# An antibody Fv against the Mesotoga S23 ribosomal protein

The starting design sits across a mostly helical face of its target, the S23 ribosomal protein from Mesotoga. CDR-H3 covers a hydrophobic patch, the other VH loops reach neighbouring target loops, and VL meets a largely acidic stretch. Every structure here is a prediction, and every effect on binding is a computed judgement of that structure, not a measurement.

Target sequence: MGKSFAKDVYELTSFFPSDEKFGLVAQLRRAAVSVVSNIAEGAGKKHKKDFDHFLYLARGSLNETVAQLEISFEFGYMNRDRLDHIEMKAESINKML

Starting design: VH: QVQLVESGGGLVKPGGSLRLSCAASGFTFSTAQMNWVRQAPGKGLEWVGRITNKGQNYTTDHAAPVKGRFAISRDDSENTLYLQMNSLKTEDTAVYYCTTKLIKYDSSGFYIKDVWGQGTMVTVSS VL: DIQMTQSPSSLSASVGDRVTITCRAGQSVRRFLNWYQQKPGKAPKLLIYAGSKLNSGVPSRFSGSGSGTDFTLTISSLQREDFATYYCQQVYNGRSFGGGTKVEIK

The predicted pose of the binder on its target:
């Protein structure tokens, strides 16, 4: 689920204006990858406290990514259908955390 | 310095027309989605309409009260936003603002710079 | 246009009070809800975006909550500089504003 989400963010941001390559595109891709990374790091932990810590971090990265996607929609970089699709994935991940 | 400056307001009779301009500076105008917002004296904020950038084909939306009477356009080579107002009514009397949001970037991420002009007054009166 | 109903239309409060302002959308706007502060003679200032995200430079006493149709702006401890009019704005379909809430000194 997290890998599919990050892939969707990469595909979507490939259509953003080139002016955003080092700004919003970079930020979105970094935040989306952090969701996957924190889930994977947590899954490798033996103690529940450590596992919960990385899930908390993953939720933070997910929230950051969603906020940046919503700003991208508000700025006109994507249409509503694409936003709705990727936010459905984000909500599914959020429920699993 | 990021700035938006509206002009072209004035007194006009009902049924008349007026064109407002919004001059932009200090940011990349051509990638920004631009909005018009109005505020009647002593009243609340009312969204008028928006225009997208070239990458989204300059698509426009308008609020219902002005749809068909107002038209939004832009000239990216002149960094200027326009509002053409036709068939003006007394209820169109307001201060008209142009506004946009810009993403600013720093080492900790991004933040939103919310940019408003100072407004231009349009009075529609007999 | 999505109708935005804001309440109360005005309130009186003292410095230090907890203030709560509500905004109801006529249909779901998901989290596409902004909160603005406006002082007399000034352009509006963005406080909250995406329903709950605090914009840079906005004091932490401001918070937003809600999604879908029901949203709340809270000022946890009102300060003298917070006396202003507050507007919600949905940006999901069109960009309509609520009617505003004027916060006055008691």
């Amino acid at each position: 689920m997290g890998k599919s989400f990050a892939k969707d963010v990469y595909e979507l941001t490939s259509f953003f204006p080139s002016d955003e390559k080092f700004g919003l595109v970079a930020q979105l891709r970094r935040a989306a990858v952090s969701v996957v990374s924190n889930i994977a790091e947590g899954a490798g932990k033996k103690h529940k406290k450590d596992f919960d810590h990385f899930l908390y971090l993953a939720r933070g990265s997910l929230n950051e990514t969603v906020a940046q996607l919503e700003i991208s929609f508000e700025f006109g970089y994507m249409n509503r259908d694409r936003l709705d699709h990727i936010e459905m994935k984000a909500e599914s991940i959020n429920k699993m955390l | 310095q990021v700035q938006l400056v509206e002009s072209g307001g004035g007194l006009v009779k009902p049924g008349g027309s007026l064109r407002l301009s919004c001059a932009a500076s200090g940011f990349t105008f051509s990638t920004a989605q631009m909005n018009w917002v109005r505020q009647a004296p002593g009243k609340g904020l009312e969204w008028v309409g928006r225009i997208t950038n070239k990458g989204q084909n300059y698509t426009t939306d308008h609020a219902a009260p002005v749809k068909g009477r107002f038209a939004i356009s832009r000239d990216d080579s002149e960094n200027t936003l326009y509002l053409q107002m036709n068939s003006l009514k007394t209820e169109d009397t307001a201060v008209y603002y142009c506004t946009t949001k810009l993403i600013k970037y720093d080492s900790s991420g991004f933040y939103i710079k919310d940019v408003w002009g100072q407004g231009t007054m349009v009075t529609v009166s007999s | 246009d999505i109708q935005m109903t804001q309440s109360p239309s005005s309130l009186s409060a003292s410095v230090g009070d907890r203030v709560t302002i509500t905004c109801r959308a006529g249909q779901s706007v998901r989290r596409f809800l902004n909160w603005y502060q406006q002082k007399p003679g000034k352009a509006p200032k963005l406080l909250i975006y995406a329903g709950s995200k605090l914009n840079s430079g906005v004091p932490s006493r401001f918070s937003g909550s809600g999604s879908g149709t029901d949203f709340t702006l809270t000022i946890s401890s009102l300060q003298r500089e917070d006396f202003a009019t507050y507007y919600c704005q949905q940006v999901y379909n069109g960009r309509s504003f609520g009617g505003g809430t004027k916060v006055e000194i008691k």

Numbering is sequential along each chain. Binder residues are marked VH or VL, and unmarked residues belong to the target.

## Around target residues 74 to 80

VH Q33 hydrogen-bonds to the backbone of E74 and touches F75, while VL N93 hydrogen-bonds to R80. Is complex formation favoured or disfavoured by VH Q33→Y + VL N93→Q? Disfavoured, the prediction says. The mutant cannot be placed on the target with confidence, so there are no contacts to explain why, and the starting design remains the running best.

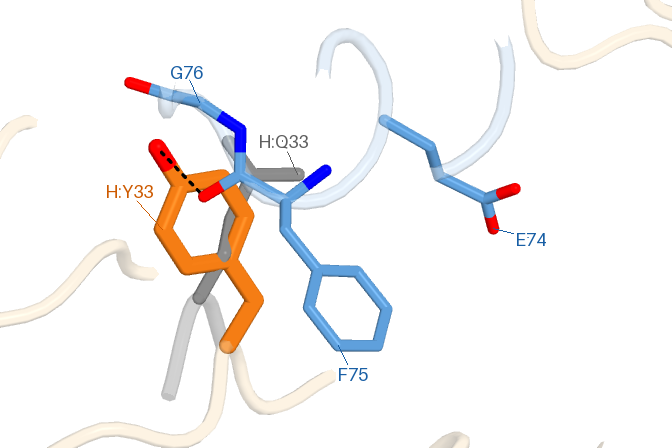
VH Q33→Y beside target E74, F75 and G76, with the old side chain gray, the new one orange and target residues blue. Here and below, any dashes link polar atoms that lie close in one sampled model; the text goes by what most predictions agree on, which may be fewer bonds.

VH I103 rests against L24, I71 and F75. Does VH I103→L strengthen binding? Yes, in the model it does, and the leucine is carried forward. It touches the same three residues, while contacts shift elsewhere, including a new hydrogen bond from VH T28 to D19. Moving the branch point away from the backbone may suit this hydrophobic patch better.

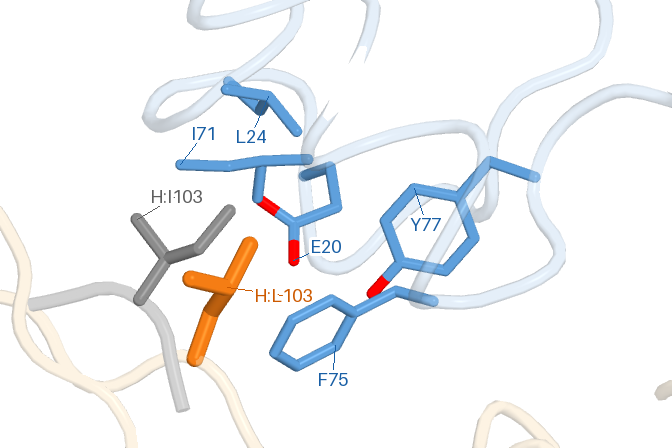
VH I103→L among target L24, I71 and F75.

VH Q56 now lies against Y77 and M78 and hydrogen-bonds to the Y77 backbone. Would VH Q56→M be worth keeping? Yes, predicted binding improves, and it stays. Methionine gives up the hydrogen bond but spans Y77, M78 and N79, suggesting that this loop rewards a long, flexible nonpolar side chain.

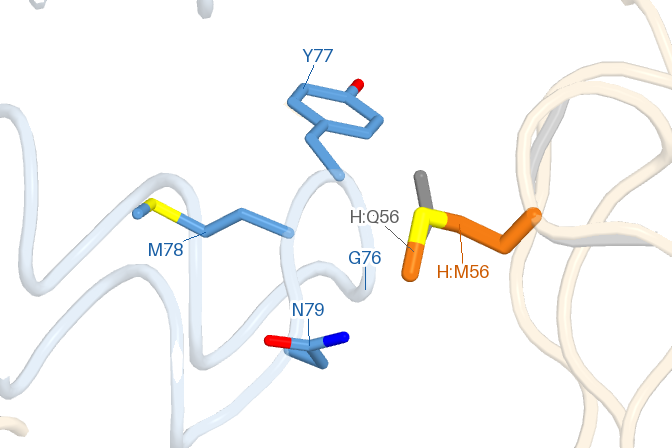
VH Q56→M beside target Y77, M78 and N79.

## The acidic stretch and the VH loops

VH M56 covers that loop, and VL F32 sits against E70, F73 and L83. True or false: with VH M56→N + VL F32→R, the binder no longer binds as well as the running best. True, it is predicted to bind less well, and both are dropped. The arginine forms salt bridges with E70, D84 and E87, but the asparagine only grazes G76. Losing methionine's coverage or placing a charge against F73 and L83 could outweigh the new bridges.

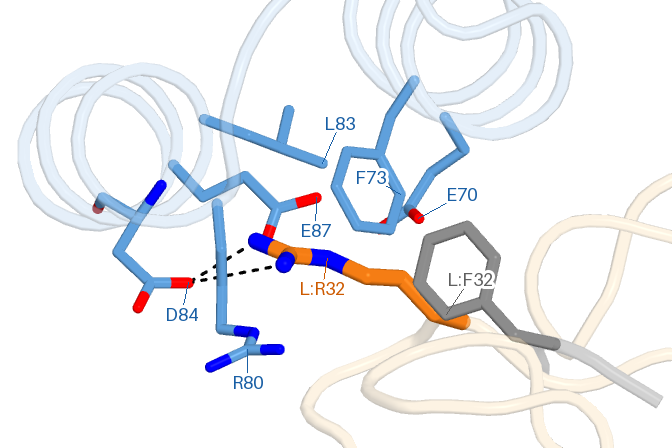
VL F32→R among target E70, F73, L83, D84 and E87.

VH F110 touches I71, and VL R30 forms salt bridges with D84 and E87. Does VH F110→R + VL R30→K favour or disfavour the complex? The modelled complex is favoured, and both join the running best. The lysine preserves both bridges, while the arginine hydrogen-bonds to Q27 and Q68. Those bonds are a plausible source of the gain, though the substitutions arrive together.

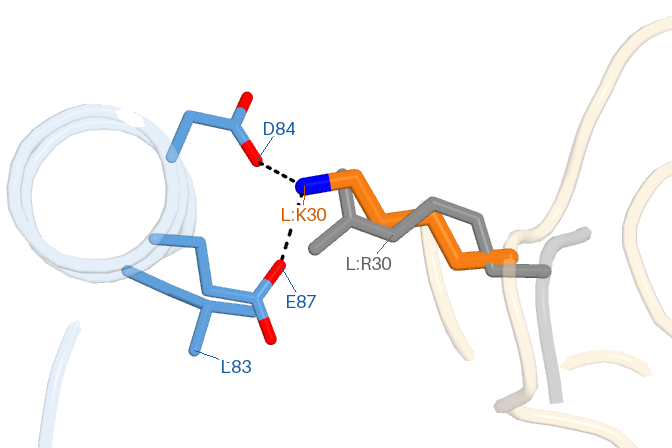
VL R30→K beside target D84 and E87.

VH T31 leans on P17, while VL N55 has no lasting contact with the target. Is binding strengthened by VH T31→S + VL N55→L? Yes, computed binding is stronger, and both are kept. The serine stays against P17 and hydrogen-bonds to D19, the leucine makes no stable contact, and VH Q33 loses its hold on E74 and F75. The new bond may help, but it is absent from later models, so the explanation is uncertain.

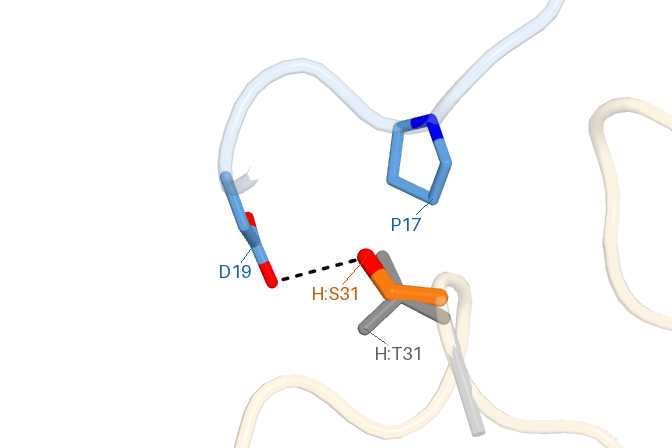
VH T31→S beside target P17 and D19.

## The VL loops and CDR-H3

VL N93 still lies against R80 and hydrogen-bonds to it. Is VL N93→Y worth adopting? Not especially; predicted binding barely changes, so asparagine stays. Tyrosine touches R80 without the hydrogen bond, and the backbone of VL Y92 picks one up. The asparagine's bond appears dispensable.

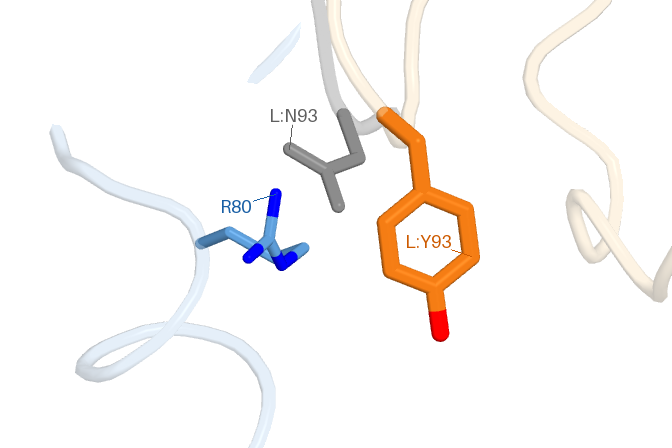
VL N93→Y beside target R80.

VH I112 touches F75, and VL A50 makes no consistent target contact. True or false: VH I112→E + VL A50→I leaves the binder weaker than the running best. False; it is expected to bind better, and both are carried forward. The glutamate still touches F75, the new isoleucine meets E70, I71 and E74, and nearby VL Y49 and VL K53 gain contacts too. The larger side chain at VL 50 probably fills space against the helix, although its share of the gain is not isolated.

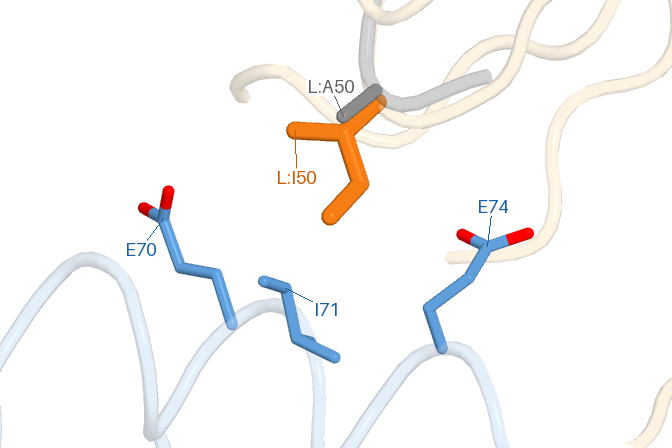
VL A50→I against target E70, I71 and E74.

VH L103 contacts L24 and F75, while VL Y92 lies against R80 and D84 and hydrogen-bonds to the latter. Is the complex favoured or disfavoured by VH L103→I + VL Y92→D? Disfavoured in the prediction, so neither is kept. The isoleucine trades L24 for Y77. The aspartate forms a salt bridge with R80, but VL N93 loses that residue and positively charged VL K30 ends up close to it. Either substitution could hurt, and leucine's earlier advantage makes the isoleucine a reasonable suspect.

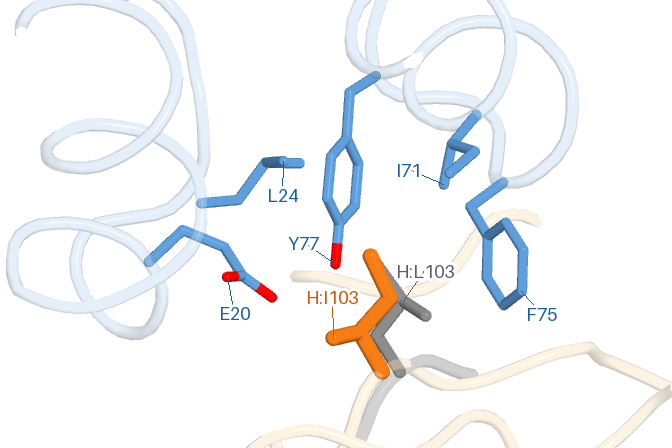
VH L103→I among target L24, F75 and Y77.

## The rim of the interface

VH N53 only brushes P17, G76 and Y77. Does VH N53→P strengthen binding? No, modelled binding stays about the same, and the running best is unchanged. Proline settles against G76, a small contact that apparently adds little.

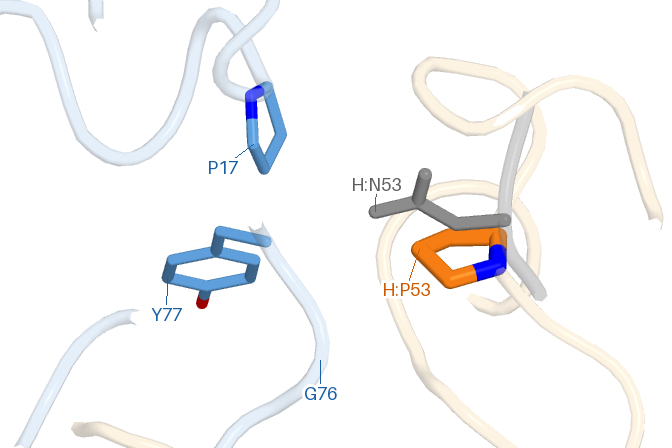
VH N53→P near target P17, G76 and Y77.

VL N93 retains its hydrogen bond to R80. Would VL N93→Y be worth keeping in the current background? Not especially; the prediction hardly moves, and asparagine remains. Tyrosine again lies against R80, this time with no new backbone bond to compensate, which supports the idea that the lost bond matters little.

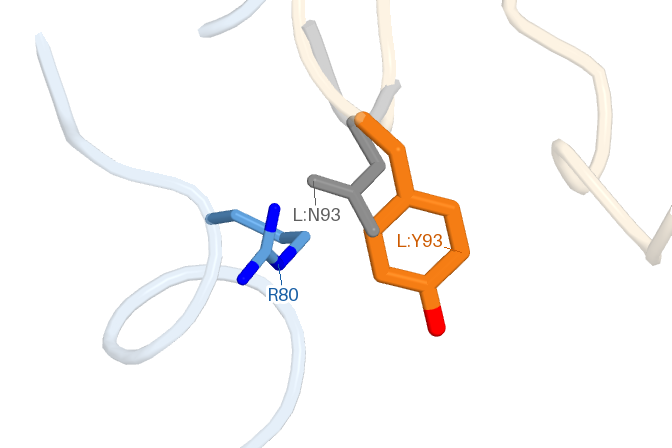
VL N93→Y next to target R80.

Return to VH N53 and its faint contacts with P17, G76 and Y77. True or false: with VH N53→R, binding falls below that of the running best. False; it is predicted to bind just as well, though no better, and is not adopted. Arginine hydrogen-bonds to the backbones of F15, G76 and Y77 and lies along P17 and Y77. The cost of ordering and desolvating a long, charged side chain may cancel these gains.

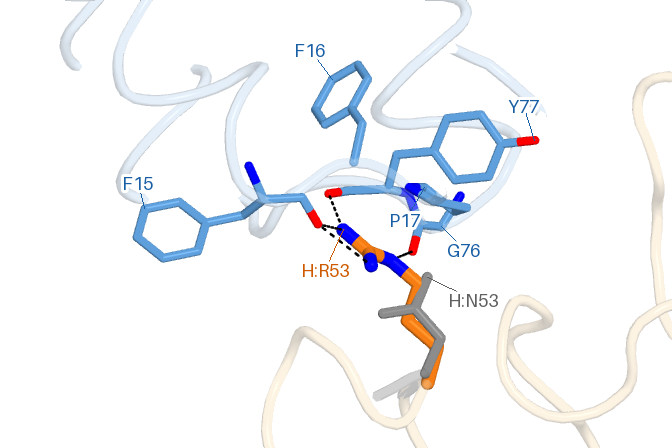
VH N53→R near target F15, P17, G76 and Y77.

## Contacts along the helices

VH R110 hydrogen-bonds to Q27 and Q68. Does VH R110→D favour or disfavour complex formation? It disfavours the computed complex, so arginine stays. Aspartate scarcely reaches Q27 and loses both bonds. It is probably too short, and its negative charge may also sit poorly on this acidic face.

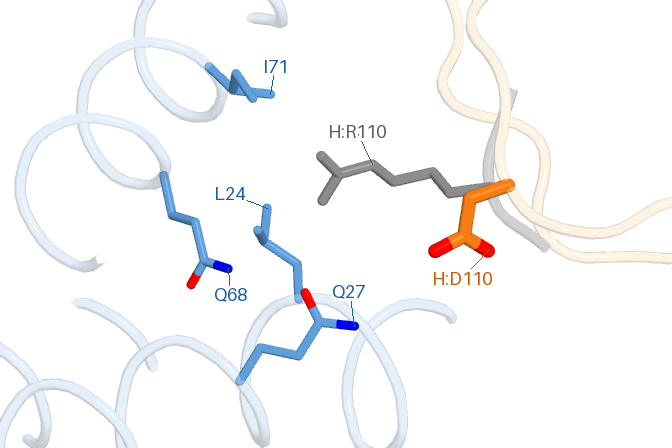
VH R110→D near target Q27 and Q68.

VL F32 rests against E70, F73 and L83. Does VL F32→H make binding stronger? No, predicted binding is about level, and phenylalanine is retained. Histidine keeps E70 and F73, lets go of L83 and hydrogen-bonds to E74, while VL N34 loses its own bond to E74. The exchanges seem to balance.

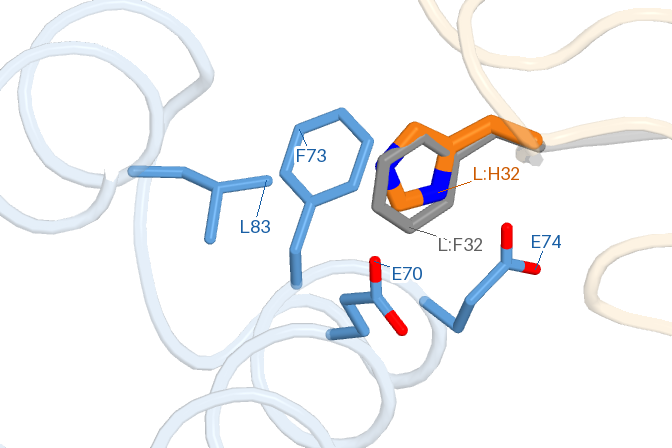
VL F32→H among target E70, F73, E74 and L83.

VH N53 still skims P17, G76 and Y77, and VL F32 keeps its three partners. Would VH N53→Y + VL F32→W be worth keeping? No, expected binding declines, and both are discarded. The tyrosine hydrogen-bonds to the F15 backbone and touches P17 and Y77. The tryptophan holds phenylalanine's partners, but VL K30 loses E87, VL Y92 loosens from D84 and VL N93 from R80. The larger ring may push its neighbours away, though the tyrosine cannot be excluded as a cause.

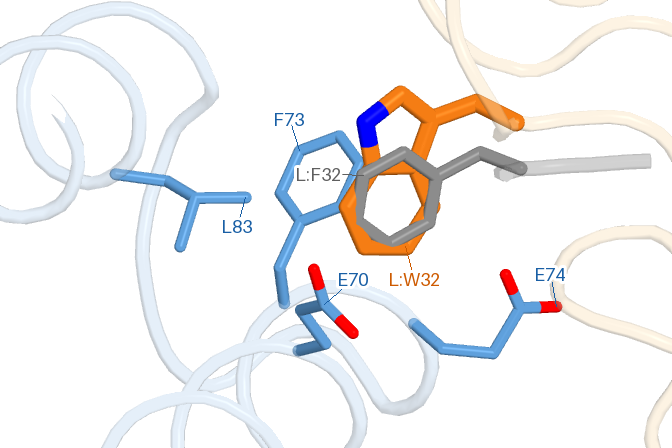
VL F32→W among target E70, F73, E74 and L83.

## What this target wants

The best design overall carries VH T31→S + Q56→M + I103→L + F110→R + I112→E and VL R30→K + A50→I + N55→L. It is predicted to bind far better than the start, with a confidently modelled interface.

Final design: VH: QVQLVESGGGLVKPGGSLRLSCAASGFTFSSAQMNWVRQAPGKGLEWVGRITNKGMNYTTDHAAPVKGRFAISRDDSENTLYLQMNSLKTEDTAVYYCTTKLLKYDSSGRYEKDVWGQGTMVTVSS VL: DIQMTQSPSSLSASVGDRVTITCRAGQSVKRFLNWYQQKPGKAPKLLIYIGSKLLSGVPSRFSGSGSGTDFTLTISSLQREDFATYYCQQVYNGRSFGGGTKVEIK

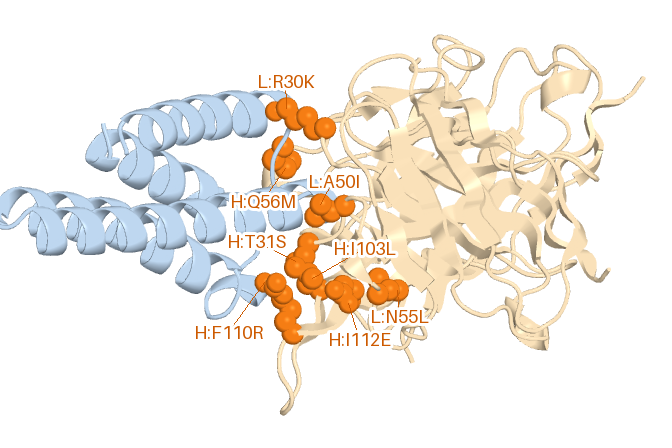
The whole final complex, with the target pale blue, the binder pale orange and side chains that differ from the start as orange spheres.

The predictions favour nonpolar side chains over the hydrophobic parts of this face: leucine at VH 103 against L24 and F75, methionine at VH 56 along Y77 to N79 and, on evidence from a paired substitution, isoleucine at VL 50 against I71. At VL 32, phenylalanine or histidine suits the site by F73.

Around these, the favoured design sets positive charges against the target's acids: VH K101 with E74, VL R31 with E70, and VL K30 with D84 and E87. VH 110 appears to need a long hydrogen-bond donor such as arginine to reach Q27 and Q68. VH 53 and VL 93 accept the single substitutions tried without predicted gain.

The models argue against aspartate at VH 110. Asparagine at VH 56, tyrosine at VH 33, aspartate at VL 92, and arginine or tryptophan at VL 32 also call for caution, although each lost only as part of a pair. Extra hydrogen bonds or salt bridges alone do not ensure better predicted binding.